Interviewer: A tyrosine on a loop near the N terminus stands out at this site on bacterial phenylphosphate carboxylase subunit delta.

The target sequence is: MPGDGYTKSNKVVDIKALVLDVDGVLTDSMIYITDEGVELKAFNARDGHGIRMLMRAGIVVAMITGRMSGALKHRAKELGIEHVIEGSLDKGKSIKEVADRLGIGLKEIAYMGDDVVDLPAMSVCGFSIAPSDAMDEVKARADIITRLPGGKGAVREAIDIILKSKGLYHKVMARYGV

The starting minibinder is: MPAQYLVVVEHKGKRFALHYYENTDSLTLLGPLDGFSPADVAEFDLDDVDEDDIDEAIAEAKREGRFFSLDDL

Predicted structure:
Amino acid sequence: MPGDGYTKSNKVVDIKALVLDVDGVLTDSMIYITDEGVELKAFNARDGHGIRMLMRAGIVVAMITGRMSGALKHRAKELGIEHVIEGSLDKGKSIKEVADRLGIGLKEIAYMGDDVVDLPAMSVCGFSIAPSDAMDEVKARADIITRLPGGKGAVREAIDIILKSKGLYHKVMARYGV
Amino acid sequence: MPAQYLVVVEHKGKRFALHYYENTDSLTLLGPLDGFSPADVAEFDLDDVDEDDIDEAIAEAKREGRFFSLDDL
Repeated sequence: MPGDGYTKSNKVVDIKALVLDVDGVLTDSMIYITDEGVELKAFNARDGHGIRMLMRAGIVVAMITGRMSGALKHRAKELGIEHVIEGSLDKGKSIKEVADRLGIGLKEIAYMGDDVVDLPAMSVCGFSIAPSDAMDEVKARADIITRLPGGKGAVREAIDIILKSKGLYHKVMARYGV
Repeated sequence: MPAQYLVVVEHKGKRFALHYYENTDSLTLLGPLDGFSPADVAEFDLDDVDEDDIDEAIAEAKREGRFFSLDDL
């Protein structure tokens, strides 16, 4: 492991947006379908609070998913997330679309994904994150792996890393007396 | 399984925290350890840190079992 073999990732401080996969990142990958064909999703409350903290700090949050979901639309509205791409057939193209809409470079985007369909986005972003229960192929290519699994706080952990690395954690936490 | 370490390097007399992922030999700048300074972060360039110092910092983190934790930030 000599020094000329190191992969030198971007600086987390340069990240202006966090782009999230949904199933397996914001959720635990379970899909609940009723007899009426209604799809349910379970989101983590602490992840939601983290997302609002990150947005208050001036970092954009966006979502990219291959699925169509009424539950996701409600959750995004509830959190104030304006940039949601549903039905994505190519997440590499979708993350470029997000970058264009935001007027930022791909290297200013952190991407969090858990499955091989996320690899095209992860390969072009500035900082890639995988939850602890992500597929092995994804963890082999992520810059950082969270300790918590998808749907169980992994997104909140990723947000805390970003906030701390940007020197913003204490600022966003001050309103809570910590 | 693959270990993630908190690695400390010096740059222009100041200490910086790096995340090191052993599986890919990836190094990611997490920020300064001696108080946040936007100027210091902007001037930091891992390419300016001697490779021998990086190798020793990684070896030290492994010897001390200094695994990456949010509590260290």

How do they meet?

Designer: Several binder residues surround that tyrosine, target Y6. The binder's third strand pairs with the stretch just after it, while other parts reach target K139 to I145 and E157 to G167. All structures and binding outcomes here are computed, not measured.

Interviewer: Binder Q4, on the first strand, rests against target I145 and hydrogen-bonds to its backbone. What's the likely effect of Q4→D?

Designer: Likely a loss in binding, so the start remains the running best. No reliable pose emerges. Aspartate is shorter and lacks glutamine's side-chain donor, which may cost that bond.

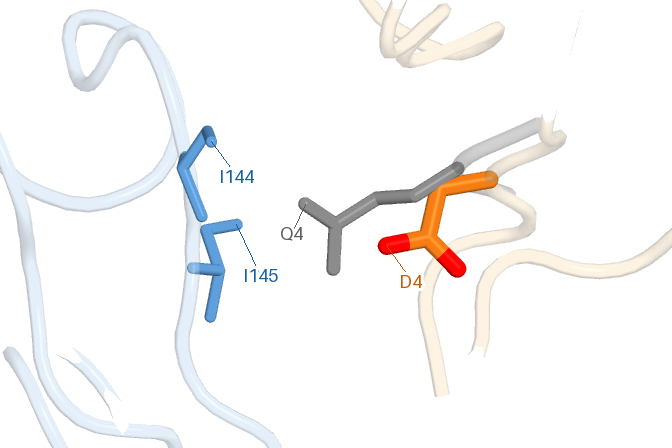
Q4→D near target I144 and I145, with the old side chain gray, the new one orange and target residues blue. Each close-up shows one of several predicted models, with close polar atoms joined by dashes; some don't hold up in repeat predictions, and the text doesn't count them.

Interviewer: Binder Y21 touches target K139 and I145, binder F36 lies against target K166 and G167, and binder D47 forms a salt bridge with target K8. Predict the consequence of Y21→R, F36→L and D47→P.

Designer: Probably weaker engagement, with no dependable placement. Losing aromatic surface or the charge pair could each contribute.

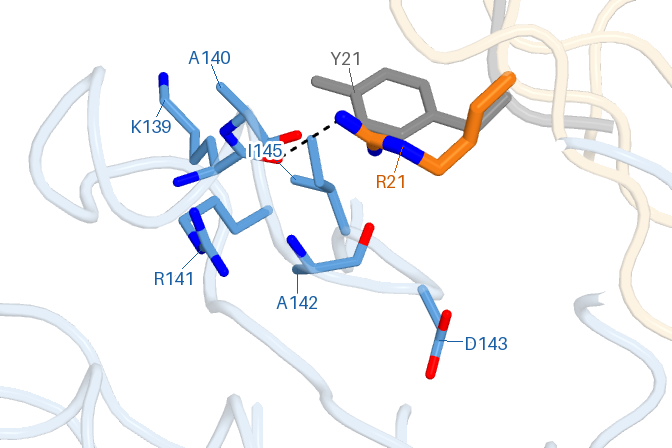
Y21→R near target K139, D143 and I145.

Interviewer: Binder L27 touches target Y6 and pairs with the backbone of T7 and S9. Binder L70, in a loop, meets target E157, D160, I161 and K164. Say what L27→V with L70→I does to the interaction.

Designer: It is predicted to tighten, making this the running best. V27 pairs with target K8 and N10 instead, and I70 keeps all but target E157. The salt bridge to target K8 disappears. The shifted pairing may suit the strand, though neither mutation can take sole credit.

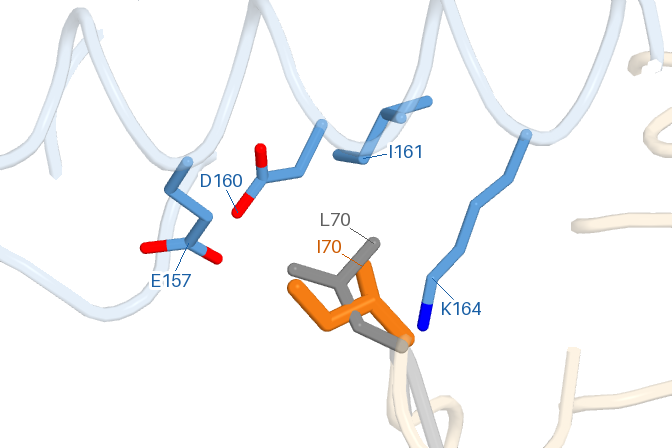
L70→I beside target E157, D160, I161 and K164.

Interviewer: Binder Y21, on the second strand, now bonds to the backbone of target K139 and touches A142 and I145. Might the Y21→W variant bind more poorly?

Designer: Yes, poorer binding is expected. Tryptophan keeps that bond, adds one to target A142's backbone and still meets I145, so the contacts don't explain the loss.

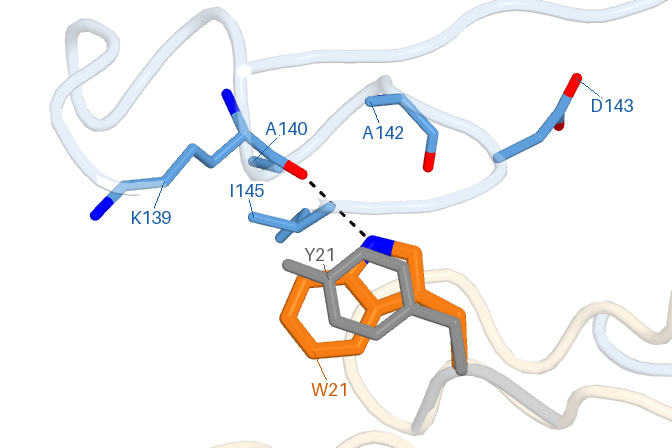
Y21→W near target K139, A142 and I145.

Interviewer: Binder G31, on the third strand, has no consistent target contact. What's the likely effect of G31→K?

Designer: Likely a large loss in binding, with no credible complex. The position may need glycine's flexibility, or lysine may be repelled by nearby target K164.

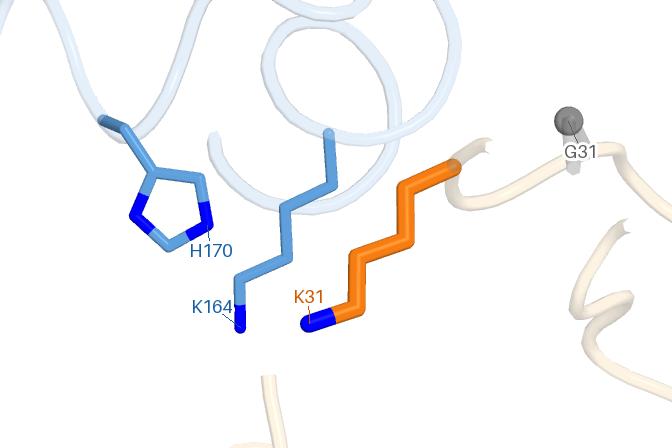
G31→K near target K164 and H170.

Interviewer: Binder Y21 bonds to target K139, and binder V27 leans on target Y6 and S9. Predict the consequence of Y21→N with V27→L.

Designer: Probably no change in engagement, so neither is kept. N21 bonds to the backbones of target A142 and D143, perhaps offsetting the lost ring, while L27 preserves the strand pairing.

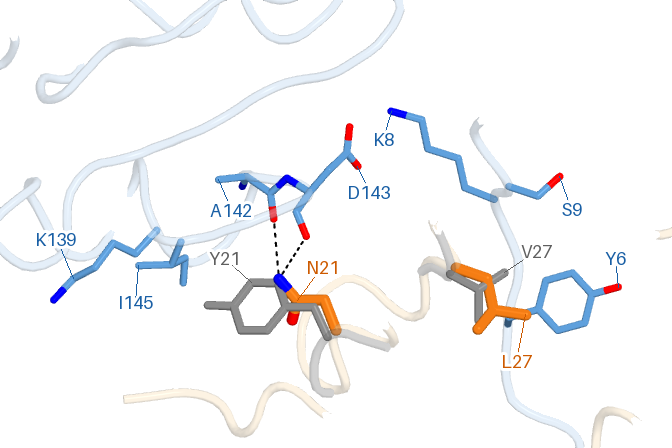
V27→L and Y21→N with target Y6, S9, A142 and D143.

Interviewer: Binder H19, on the second strand, touches target I144. Binder L29, on the third, pairs with target N10 and touches K11. What do H19→N and L29→V do to the interaction?

Designer: Nothing notable; the modelled interaction holds, and the running best stands. Both keep their contacts, and V29 adds a backbone bond with target V12, without evident benefit.

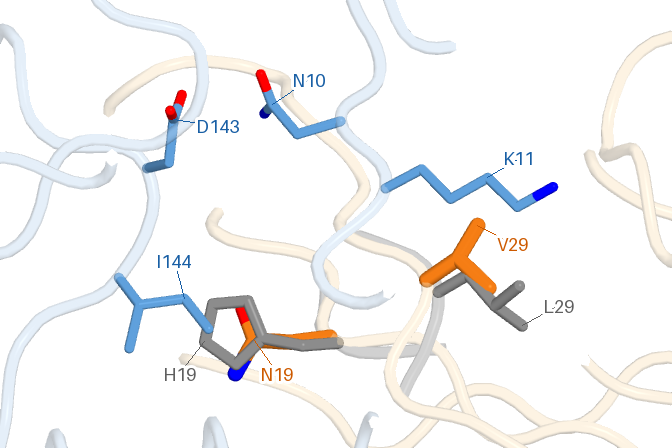
L29→V and H19→N with target N10, K11 and I144.

Interviewer: Binder L29 and the backbone of binder F44 meet target K11, while binder L73 rests on target K164. Might L29→I, F44→L and L73→V together bind more poorly?

Designer: Yes, much poorer binding is expected, and the pose becomes uncertain. All three stay hydrophobic, so shape may matter, possibly within the binder's own fold.

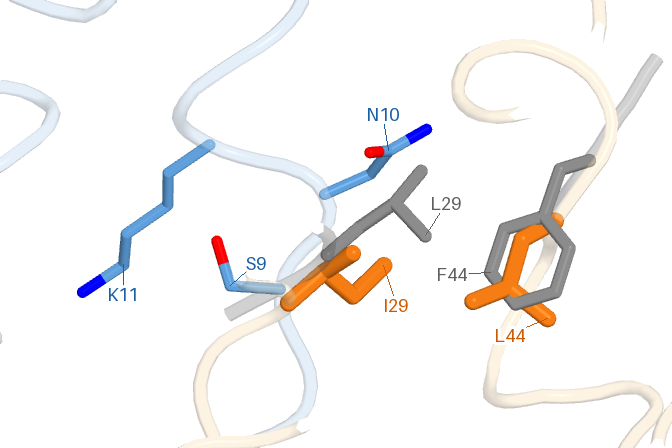
L29→I and F44→L near target S9, N10 and K11.

Interviewer: Binder V27 touches target Y6, binder L30's backbone bonds to target S165, and binder F36 covers target K166 and G167. What's the likely effect of V27→E, L30→N and F36→H?

Designer: Likely a large loss in binding, with no trustworthy arrangement. Making three hydrophobic positions polar plausibly disrupts packing, but their effects can't be separated.

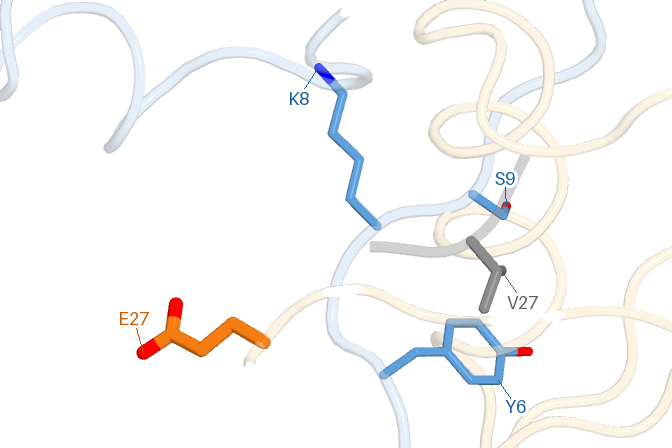
V27→E, laid onto the earlier design's pose, near target Y6, K8 and S9.

Interviewer: Binder V27 and L29 run along target Y6 to K11, and binder V41, in the first helix, touches target V13. Predict the consequence of V27→L, L29→V and V41→A.

Designer: Probably stronger engagement, and this becomes the running best. L27 keeps the pairing, V29 extends it to target V12, and A41's backbone bonds to target K11. Smaller residues at 29 and 41 may let the target settle closer, though this step isolates neither.

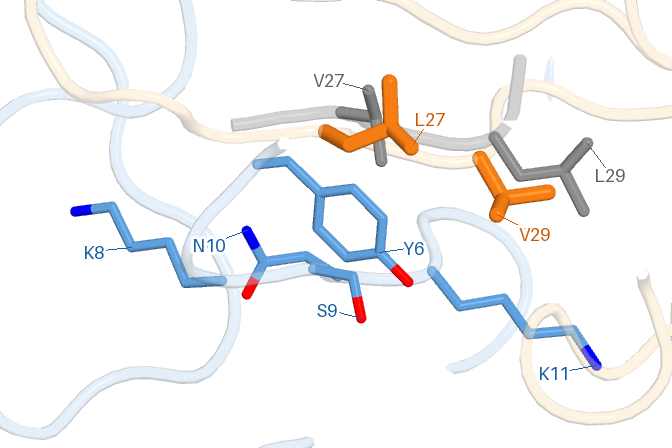
V27→L and L29→V alongside target Y6, K8, N10 and K11.

Interviewer: Binder T24, in a loop, touches target A140 and R141 and bonds to A142's backbone. Say what T24→S does to the interaction.

Designer: It tightens the predicted interaction and is carried forward. Serine keeps the bond and the R141 contact but leaves A140, and binder D25 gains a bond to target T7's backbone. Dropping the methyl may ease a tight turn.

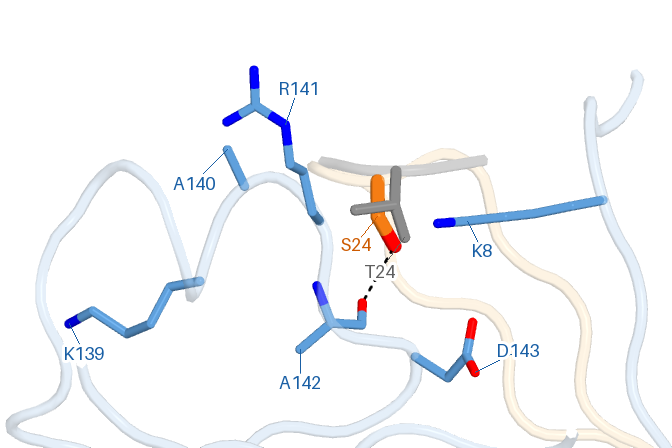
T24→S beside target A140, R141 and A142.

Interviewer: Next door, binder N23 touches target A140. Might N23→V bind more poorly?

Designer: No; it is expected to bind better, and it joins the running best. Valine touches the same alanine, whose methyl group probably prefers a nonpolar neighbour to an amide.

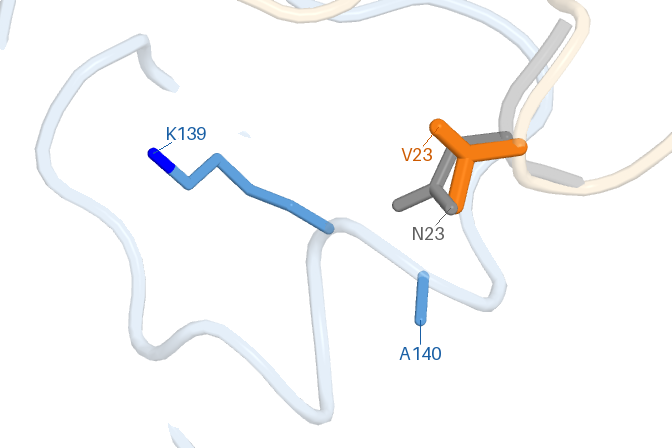
N23→V beside target K139 and A140.

Interviewer: Binder P38, in the first helix, makes no lasting target contact. What's the likely effect of P38→E?

Designer: Likely no real change, so proline stays. Glutamate finds no steady partner either, presumably being too far from the target.

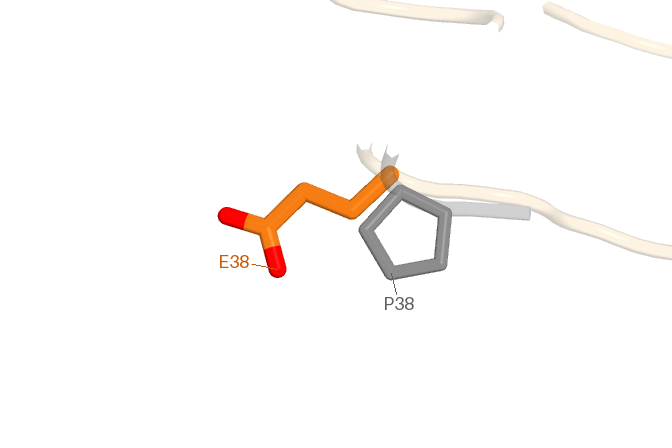
P38→E, with no target residue close enough to draw.

Interviewer: Binder L30, on the third strand, bonds through its backbone to target S165. Predict the consequence of L30→Y.

Designer: Probably far weaker engagement, with no convincing pose. The bond needs no particular side chain, so I suspect the ring crowds the space near target F127 and I161.

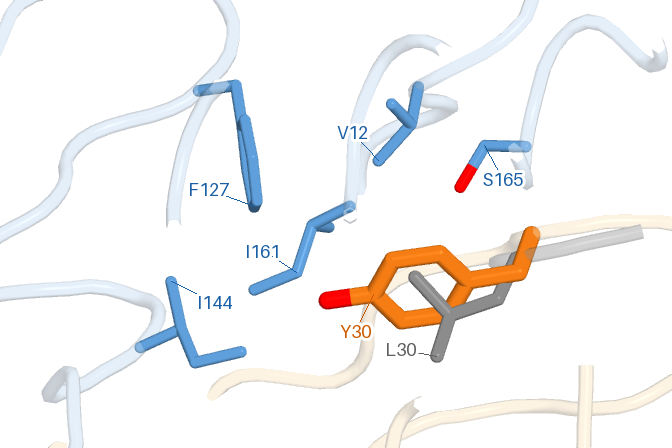
L30→Y among target V12, F127, I144, I161 and S165.

Interviewer: Binder L27 touches target Y6 and pairs with K8 and N10. What does L27→V alone do to the interaction?

Designer: Nothing notable is predicted, and leucine stays. Valine keeps those contacts. That hints that L70→I mattered in the earlier paired step, although the surrounding sequence has since changed.

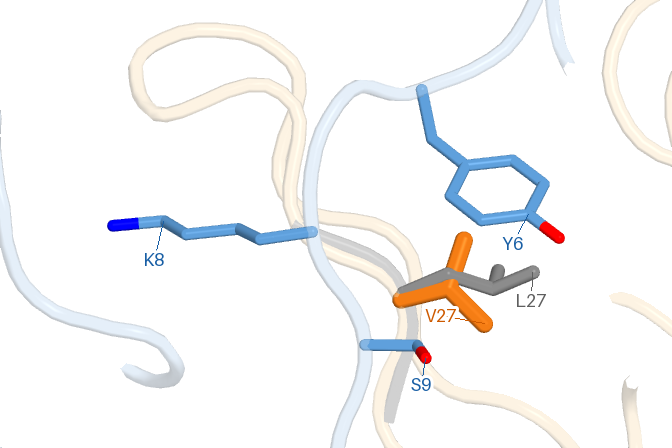
L27→V beside target Y6, K8 and S9.

Interviewer: In a binder loop, F44's backbone bonds to target K11 and L46 touches target Y6. Might F44→R with L46→M bind more poorly?

Designer: Yes, far poorer binding is expected, and no placement is reliable. Arginine may upset the loop's packing or repel target K11, but methionine could share the blame.

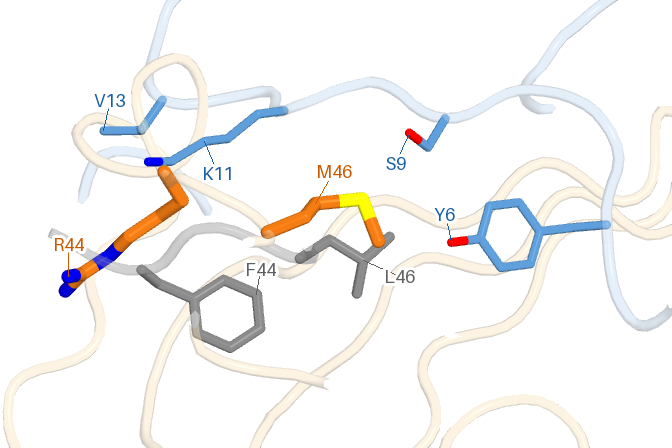
F44→R and L46→M, laid onto the earlier design's pose, near target Y6, K11 and V13.

Interviewer: With binder L46 still against target Y6, what's the likely effect of L46→Y?

Designer: Likely a loss in binding. The new ring lies against target K8 instead, binder S26 loses its contact there, and binder D25 loses a bond to target T7. The extra bulk may disturb the neighbouring strand.

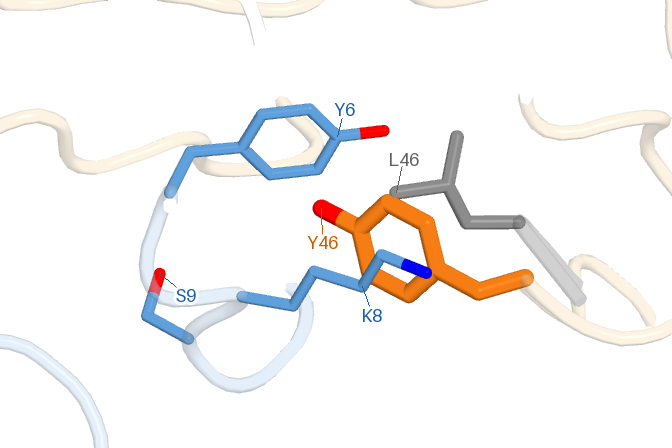
L46→Y near target Y6, K8 and S9.

Interviewer: Which design comes out best overall?

Designer: The one carrying N23→V, T24→S, L29→V, V41→A and L70→I. It is predicted to bind far better than the start, with a confidently modelled interface.

Its sequence is: MPAQYLVVVEHKGKRFALHYYEVSDSLTVLGPLDGFSPADAAEFDLDDVDEDDIDEAIAEAKREGRFFSIDDL

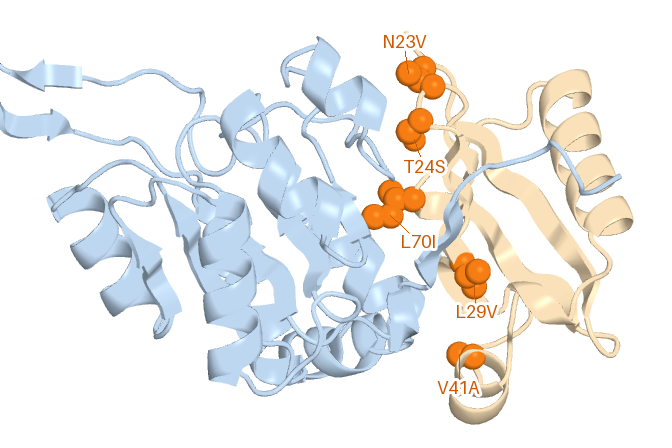
The whole final complex, target pale blue and binder pale orange, with side chains that differ from the start as orange spheres.

Interviewer: What does this target want from a binder?

Designer: The predictions favor a strand, binder 25 to 29, whose backbone pairs with target T7 to V12. Leucine or valine suits binder 27, and valine at 29 does well alongside alanine at 41. Target Y6 sits among binder Y20, L27, L46 and I54, a largely hydrophobic cradle.

Around target K139 to I145, they favor glutamine at binder 4, tyrosine over tryptophan at 21, a small nonpolar residue at 23 and serine at 24. Aliphatic residues at binder 70 and 73 cover the target helix from D160 to K164.

They disfavor aspartate at binder 4, tyrosine at 30 or 46, and lysine in place of G31. Combinations that replace binder F36 or F44 also fare poorly, so those rings are safer kept, though neither is changed alone.